The surface covered here is a patch of strands and loops, bordered by a helix, on a YlxR domain-containing protein from Candidatus Melainabacteria. The binder is a nanobody. All structures and changes in binding are computer predictions, not measurements.

Target sequence: MVKITRVHNTRNILINPPSTYFGRSSYICYNKECVQNVIKRKKLPKSLKTEISQEIIEQIKNLTGIK

Starting nanobody: QVQLQESGGGLVQAGGSLRLSCAASGRTSSILEVGWFRQAPGKEREFVAAIKWYSGSTNYADSVKGRFTISRDNAKNTVYLQMNSLKPEDTAVYYCAALVLLTLYEATAYWGQGTQVTVSS

Predicted starting complex, target first:
């Protein structure tokens, strides 16, 4: 699973953060179908209650082997 | 939803000890991890220690390793921070936080109100 966290009281988004960062988090399975569905249905902005930059979207795609 | 109540703060001399408690209530079966954070005047809040709820795996900030111990009591839904060899630099408001599973794929953090720890020289 990929863990995506919004750091408490910030708009900072971390991918697979260490335990030193608590905040609202989403978990995505490591496969193309899960990642594509999450992105297409805009699940991350809803889950994390903040905008998700394109840089973050690309990092998630890279971790899950998108092609 | 989870509620957290810190207790055990106070005034203590350098070299002394305190034990903080964080009592969890509500949907405690959904807790994944509990941590302690602290914020001194004029400083950013910093991580102190965390324990994974089910495995018991712990993690500590370098500044407290060997002096602080995080633990839990499953029967009381309570997490403790044993603070030994306290230094004036440990003076801060200490916050308990719980990472709680909301759905199969989503979690959020709940925070306590904080408890003051003051270490005098």
């Amino acid at each position: 699973m990929v863990k995506i966290t919004r750091v408490h009281n910030t708009r900072n988004i971390l991918i697979n953060p260490p335990s030193t960062y608590f905040g609202r988090s989403s978990y995505i399975c490591y496969n193309k179908e899960c990642v594509q569905n999450v992105i297409k249905r805009k699940k991350l902005p809803k889950s994390l209650k903040t905008e998700i930059s394109q840089e973050i979207i690309e990092q998630i795609k890279n971790l899950t082997g998108i092609k | 939803q989870v509620q957290l109540q810190e207790s055990g703060g106070g005034l203590v001399q350098a070299g002394g000890s305190l034990r903080l408690s964080c009592a969890a209530s509500g949907r405690t079966s959904s807790i994944l991890e509990v941590g302690w954070f602290r914020q001194a005047p004029g400083k950013e809040r910093e991580f102190v220690a965390a324990i994974k709820w089910y495995s018991g795996s712990t993690n500590y900030a370098d500044s407290v390793k060997g002096r602080f111990t995080i633990s839990r009591d499953n029967a009381k839904n309570t997490v403790y921070l044993q603070m030994n060899s306290l230094k004036p630099e440990d003076t801060a408001v200490y916050y308990c936080a719980a990472l709680v599973l909301l759905t199969l794929y989503e979690a959020t953090a709940y925070w306590g109100q904080g408890t003051q720890v003051t270490v005098s020289s």

Numbering runs sequentially along each chain, with no antibody scheme, and edited positions are always the binder's. The starting nanobody, which has no reliably predicted pose, is the best design so far until another beats it.

## Design 1

Two CDR3 edits, A to W at position 98 and A to L at position 107, have a negative predicted effect. Both add hydrophobic bulk, but the binder's placement stays uncertain, so contacts cannot explain the result.

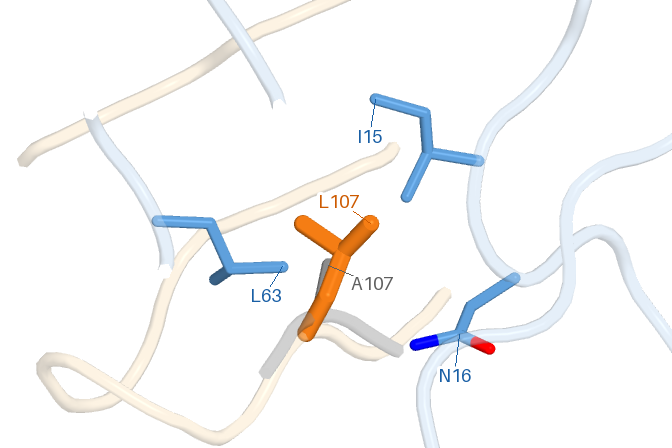
A to L at position 107 near target I15, N16 and L63, old binder overlaid on the new pose, with old side chains gray, new ones orange and target residues blue. Throughout, dashed lines are the polar contacts of just the one model drawn; the description keeps to bonds found in a majority of the models.

## Design 2

With L to S at position 99 and A to G at position 109, the predicted effect is negative. These edits trim CDR3 side chains and may loosen the loop, though there is no trustworthy pose to check.

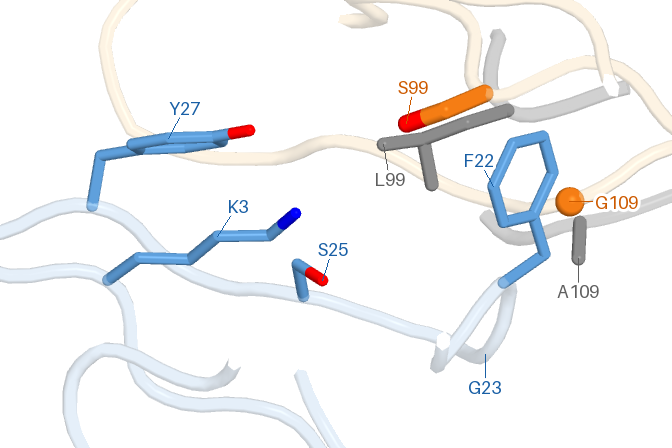
The edits at positions 99 and 109, with target K3, F22 and G23.

## Design 3

This design combines A to Q at position 50 in CDR2 with three CDR3 edits: L to D at position 102, Y to S at position 105 and A to P at position 107. The predicted effect is negative. Proline removes a backbone hydrogen-bond donor, but with the docking unresolved, the cause is unknown.

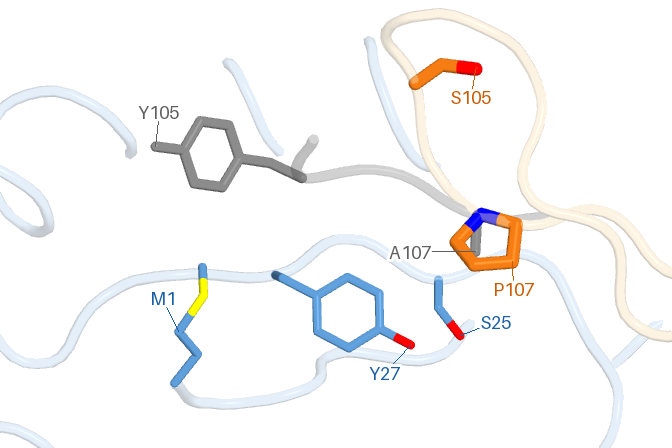
The edits at positions 105 and 107, with target M1, S25 and Y27.

## Design 4

A to P at position 50 and A to T at position 109 give a negative predicted effect. Proline and branched threonine both restrict the backbone, and the binder still finds no definite site.

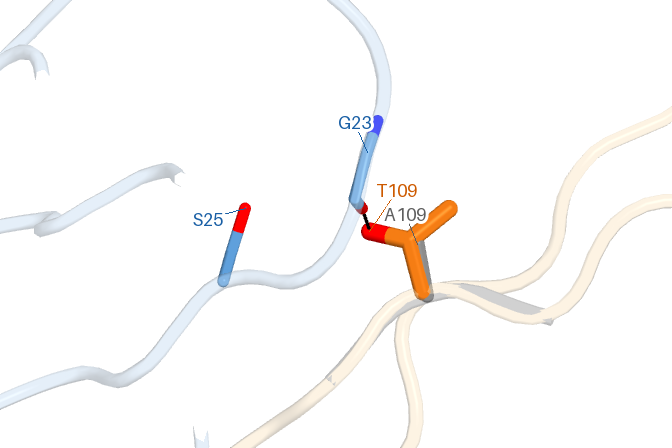
The edit at position 109 near target G23 and S25, old binder overlaid.

## Design 5

For G to I at position 35 in CDR1 and Y to W at position 105, the predicted effect is negative. The extra hydrophobic surface yields no dependable interface to interpret.

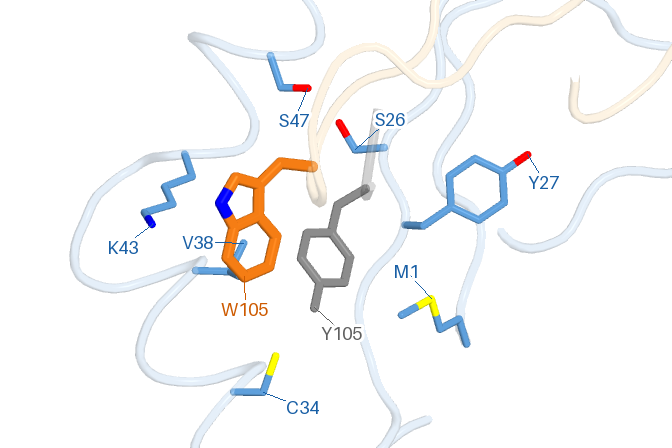
The edit at position 105, with target M1, S26 and Y27.

## Design 6

Pairing G to M at position 35 with A to H at position 107 has a negative predicted effect. Two small residues grow considerably, and the pose remains too doubtful to show why that hurts.

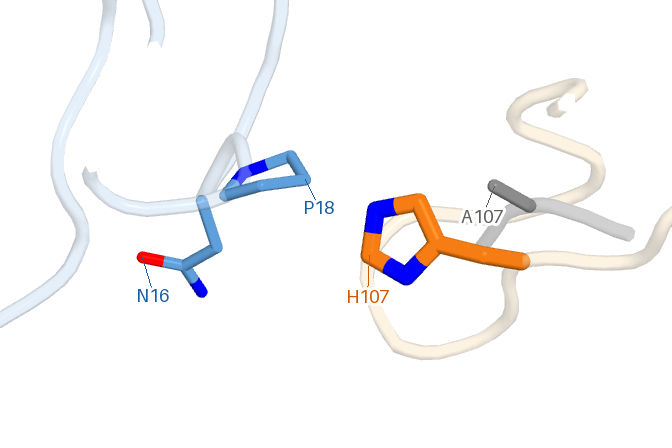
The edit at position 107 near target N16 and P18, old binder overlaid.

## Design 7

CDR1 takes L to F at position 32, E to L at position 33 and G to A at position 35, while CDR3 takes T to I at position 108. The predicted effect is negative. The loops become greasier without settling on the target.

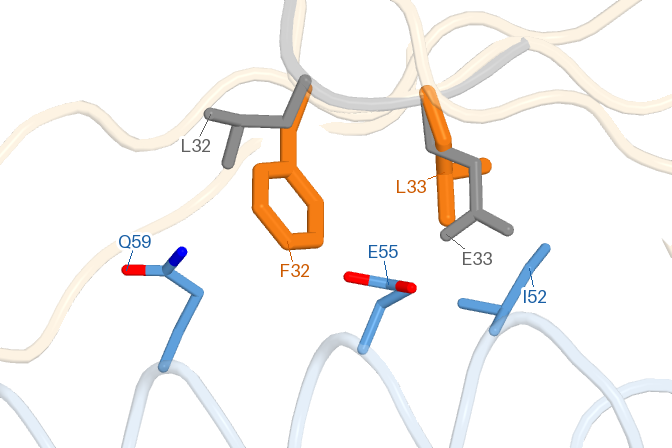
The edits at positions 32 and 33 near target I52, E55 and Q59, old binder overlaid.

## Design 8

T to N at position 108 and A to S at position 109 have a positive predicted effect. A credible pose emerges, with binder N108 against target R24 and binder S109 against target F22 and G23. Compact polar side chains seem to suit this stretch, though the two share the credit. This becomes the best design so far.

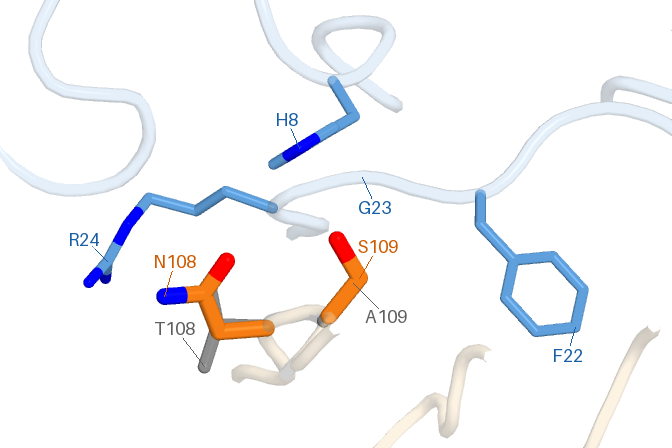
The edits at positions 108 and 109, with target F22, G23 and R24.

## Design 9

From there, N to D at position 108 and S to H at position 109 give a strongly negative predicted effect. The pose that held both residues against the target becomes unreliable. Aspartate should complement target R24, so I suspect the histidine ring crowds target F22 and G23, but neither edit is isolated.

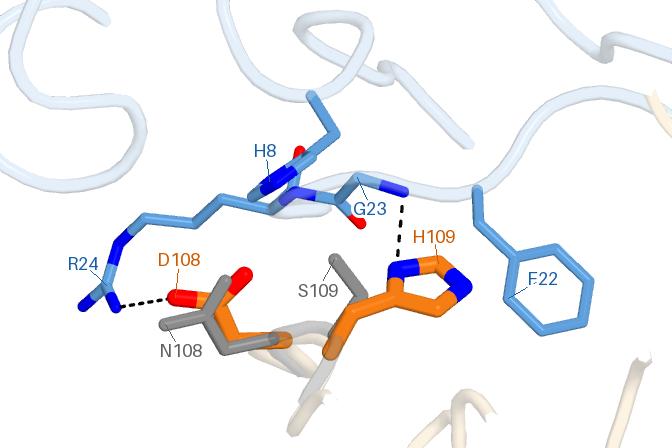
The edits at positions 108 and 109, with target H8, F22, G23 and R24.

## Design 10

The predicted effect of E to I at position 106 and A to S at position 107 is positive. Binder I106 gives up glutamate's hydrogen bond to target S47 but still packs there. Binder S107 keeps the backbone bond to target S25 and adds packing and a hydrogen bond with target Y27.

Elsewhere, binder S109 gains a backbone bond to target G23 and binder W111 meets target F22, while binder E33 loses its bond to target S19. CDR3 appears to pair more fully with the target strand. Both edits join the best design so far.

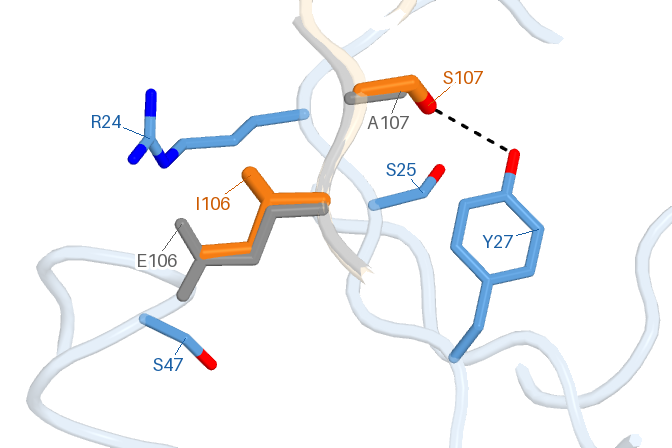
The edits at positions 106 and 107, with target S25, Y27 and S47.

## Design 11

I to Y at position 106 and N to G at position 108 produce a large negative predicted effect. Their packing on target S47 and R24, respectively, gives way to an uncertain pose. Tyrosine may be too big beside the helix, or glycine too flexible for strand pairing.

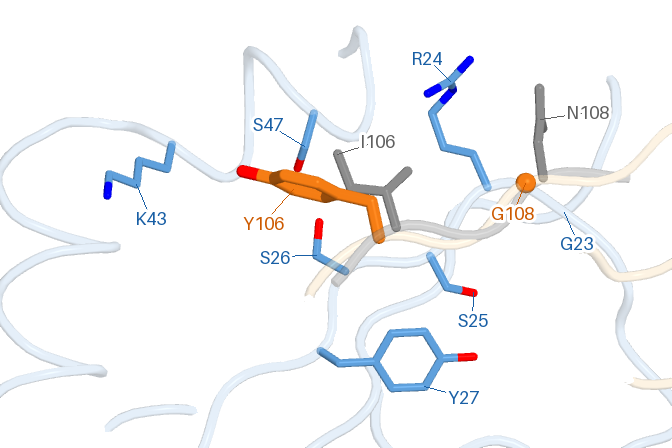
The edits at positions 106 and 108, with target R24, K43 and S47.

## Design 12

With E to K at position 33 and G to D at position 35, the predicted effect is sharply negative. Binder E33 lay against target F22 and binder G35 grazed it; now the binder cannot be placed with confidence. A new charge so near that ring may be costly to bury.

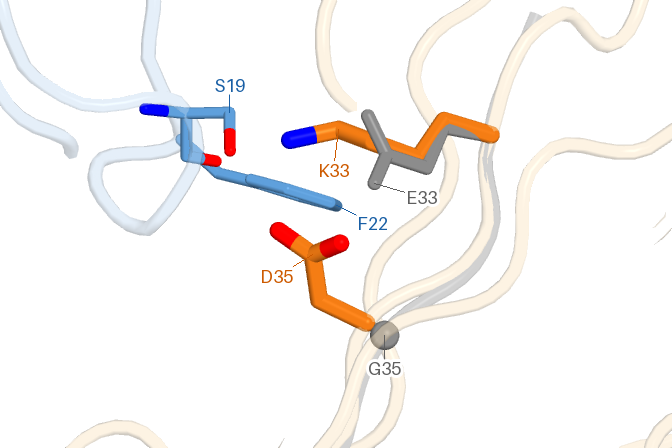
The edits at positions 33 and 35 near target S19 and F22, overlaid on the earlier pose.

## Design 13

Four CDR3 edits, L to I at position 102, Y to D at position 105, S to A at position 107 and N to G at position 108, have a negative predicted effect. The pose survives with a thinner interface. Binder D105 packs on target Y27 but loses tyrosine's contact with target M1, and binder A107 lacks the hydroxyl that bonded to target Y27. Binder G108 only brushes target R24, as position 102 does before and after. Binder S109 loses its backbone bond to target G23, and these losses apparently outweigh binder E33 regaining its bond to target S19.

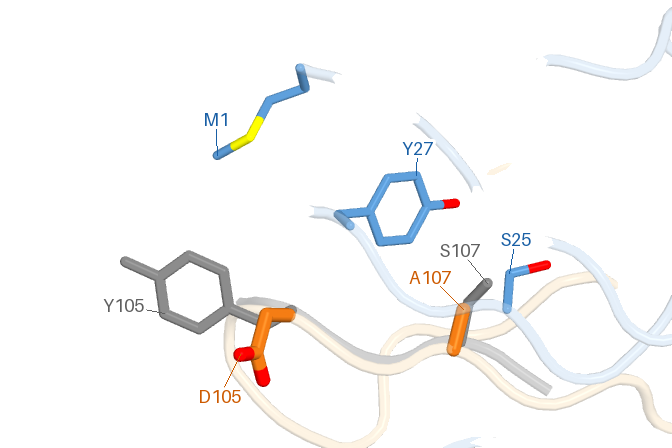
The edits at positions 105 and 107, with target M1, S25 and Y27.

## Design 14

G to R at position 35 with S to T at position 107 has a strongly negative predicted effect. The docking becomes doubtful, including position 107's bonds to target S25 and Y27. Threonine keeps a hydroxyl, so either its added methyl or arginine's bulk near target F22 may interfere.

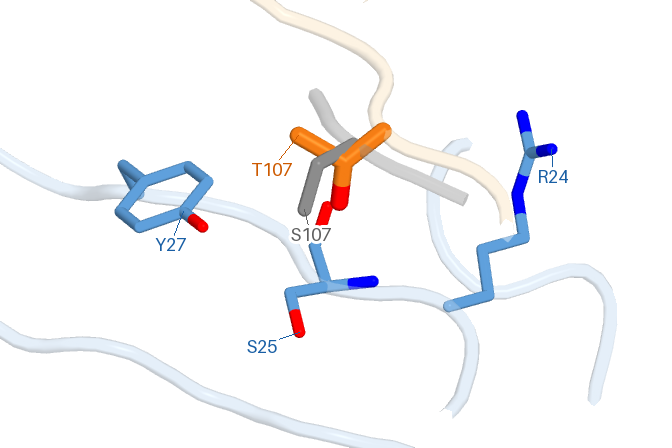
The edit at position 107 near target R24, S25 and Y27, overlaid on the earlier pose.

## Design 15

The edits are N to A at position 59, L to D at position 99, T to S at position 103 and N to D at position 108, and the predicted effect is positive. Binder D99 and D108 keep their packing on target F22 and R24 and add salt bridges to target K3 and R24, respectively. Position 59 in CDR2 stays marginal, and position 103 makes no lasting contact.

Binder E33 and F47 engage target S19, and binder S109 bonds to target H8, while binder W111 leaves target F22. Charge pairing is the likeliest explanation, and the D108 bridge strengthens the suspicion against histidine in design 9. All four edits enter the best design so far.

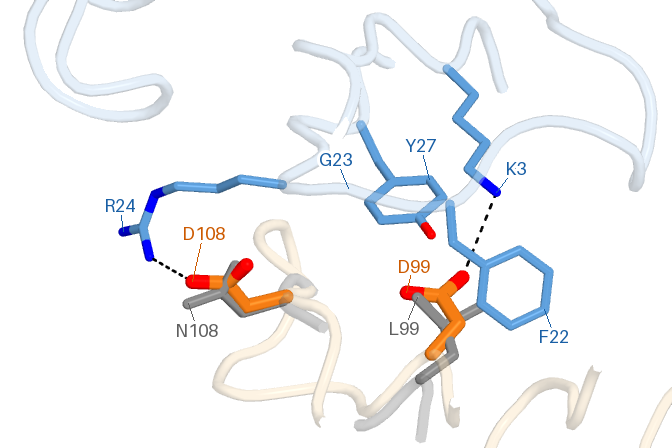
The edits at positions 99 and 108, with target K3, F22 and R24.

## Design 16

Together, G to S at position 35, S to N at position 107, D to N at position 108 and S to R at position 109 have a large negative predicted effect. No convincing pose remains. The charge that paired with target R24 is gone, and both enlarged serines sat where the backbones meet, probably with little room.

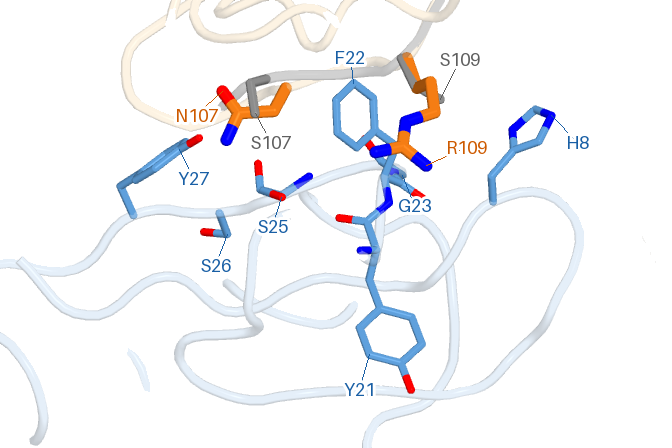
The edits at positions 107 and 109 near target G23, S25 and Y27, overlaid on the earlier pose.

## Design 17

For S to L at position 29 in CDR1 and A to S at position 97 in CDR3, the predicted effect is strongly negative. Position 29 has no stable contact either way. Binder S97 loses alanine's packing on target F22, and binder S109 its bond to target H8, although binder W111 returns to target F22. The ring may prefer a nonpolar neighbor, but these shifts hardly explain so large a drop.

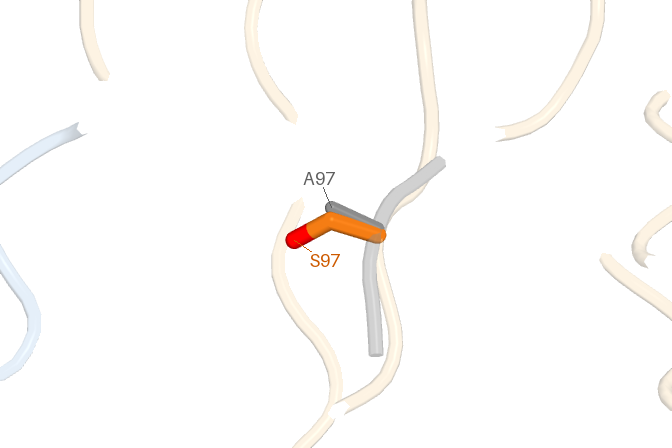
The edit at position 97, old binder overlaid, with no target residue close enough to draw.

## Design 18

E to Y at position 33 and I to M at position 106 give a negative predicted effect. Binder Y33 packs on target S19 and F22 but loses glutamate's hydrogen bond to the serine, which binder F47 also leaves. Binder M106 still rests on target S47, so the losses at target S19 seem the likelier cause.

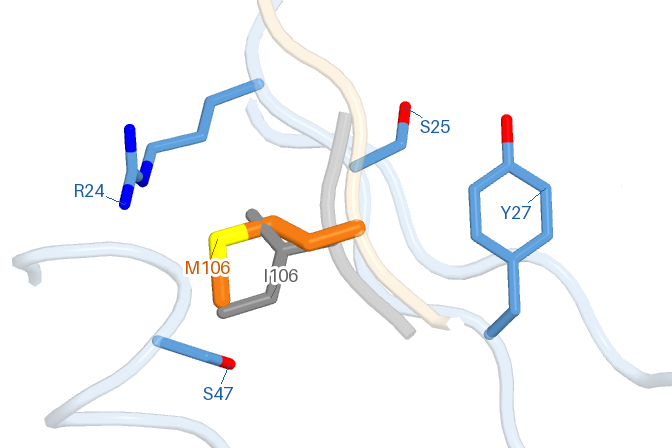
The edit at position 106, with target Y27 and S47.

## Design 19

A to Q at position 50, A to Y at position 97, I to Q at position 106 and S to Q at position 107 have a heavily negative predicted effect. The old residues lay near target S19, F22, S47, S25 and Y27, and the pose is now indeterminate. Crowding is plausible, since three small side chains grow at once.

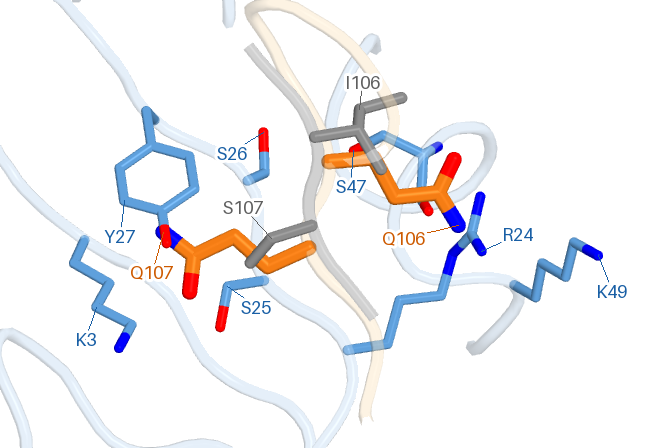
The edits at positions 106 and 107 near target S25, Y27 and S47, overlaid on the earlier pose.

## What the target wants

The overall best is design 15, which also carries forward I106, S107 and S109. It is predicted to bind far better than the start, with moderate confidence in its interface.

Final nanobody: QVQLQESGGGLVQAGGSLRLSCAASGRTSSILEVGWFRQAPGKEREFVAAIKWYSGSTAYADSVKGRFTISRDNAKNTVYLQMNSLKPEDTAVYYCAADVLLSLYISDSYWGQGTQVTVSS

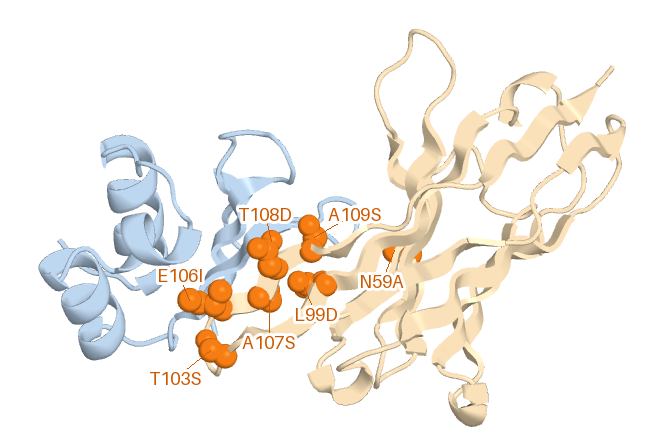
The whole final complex, target pale blue and binder pale orange, with side chains that differ from the start as orange spheres.

The predictions favor a CDR3 that pairs with the target strand, binder Y105, S107 and S109 making backbone bonds to target Y27, S25 and G23. They favor small hydroxyl side chains at positions 107 and 109, reaching target Y27 and H8, and aspartates at positions 99 and 108, facing target K3 and R24. Binder Y105 and I106 supply packing on target M1 and S47.

Target F22 is covered by binder A97, D99, S109, E33 and framework F37. Binder E33 also hydrogen-bonds to target S19, while framework F47 packs on target S19 and T20, and framework W111 engages target H8.

The predictions argue against larger residues at positions 107 and 109, glycine at 108, and replacing binder E33, G35 or A97. Every design combines edits, so each of these preferences remains an inference.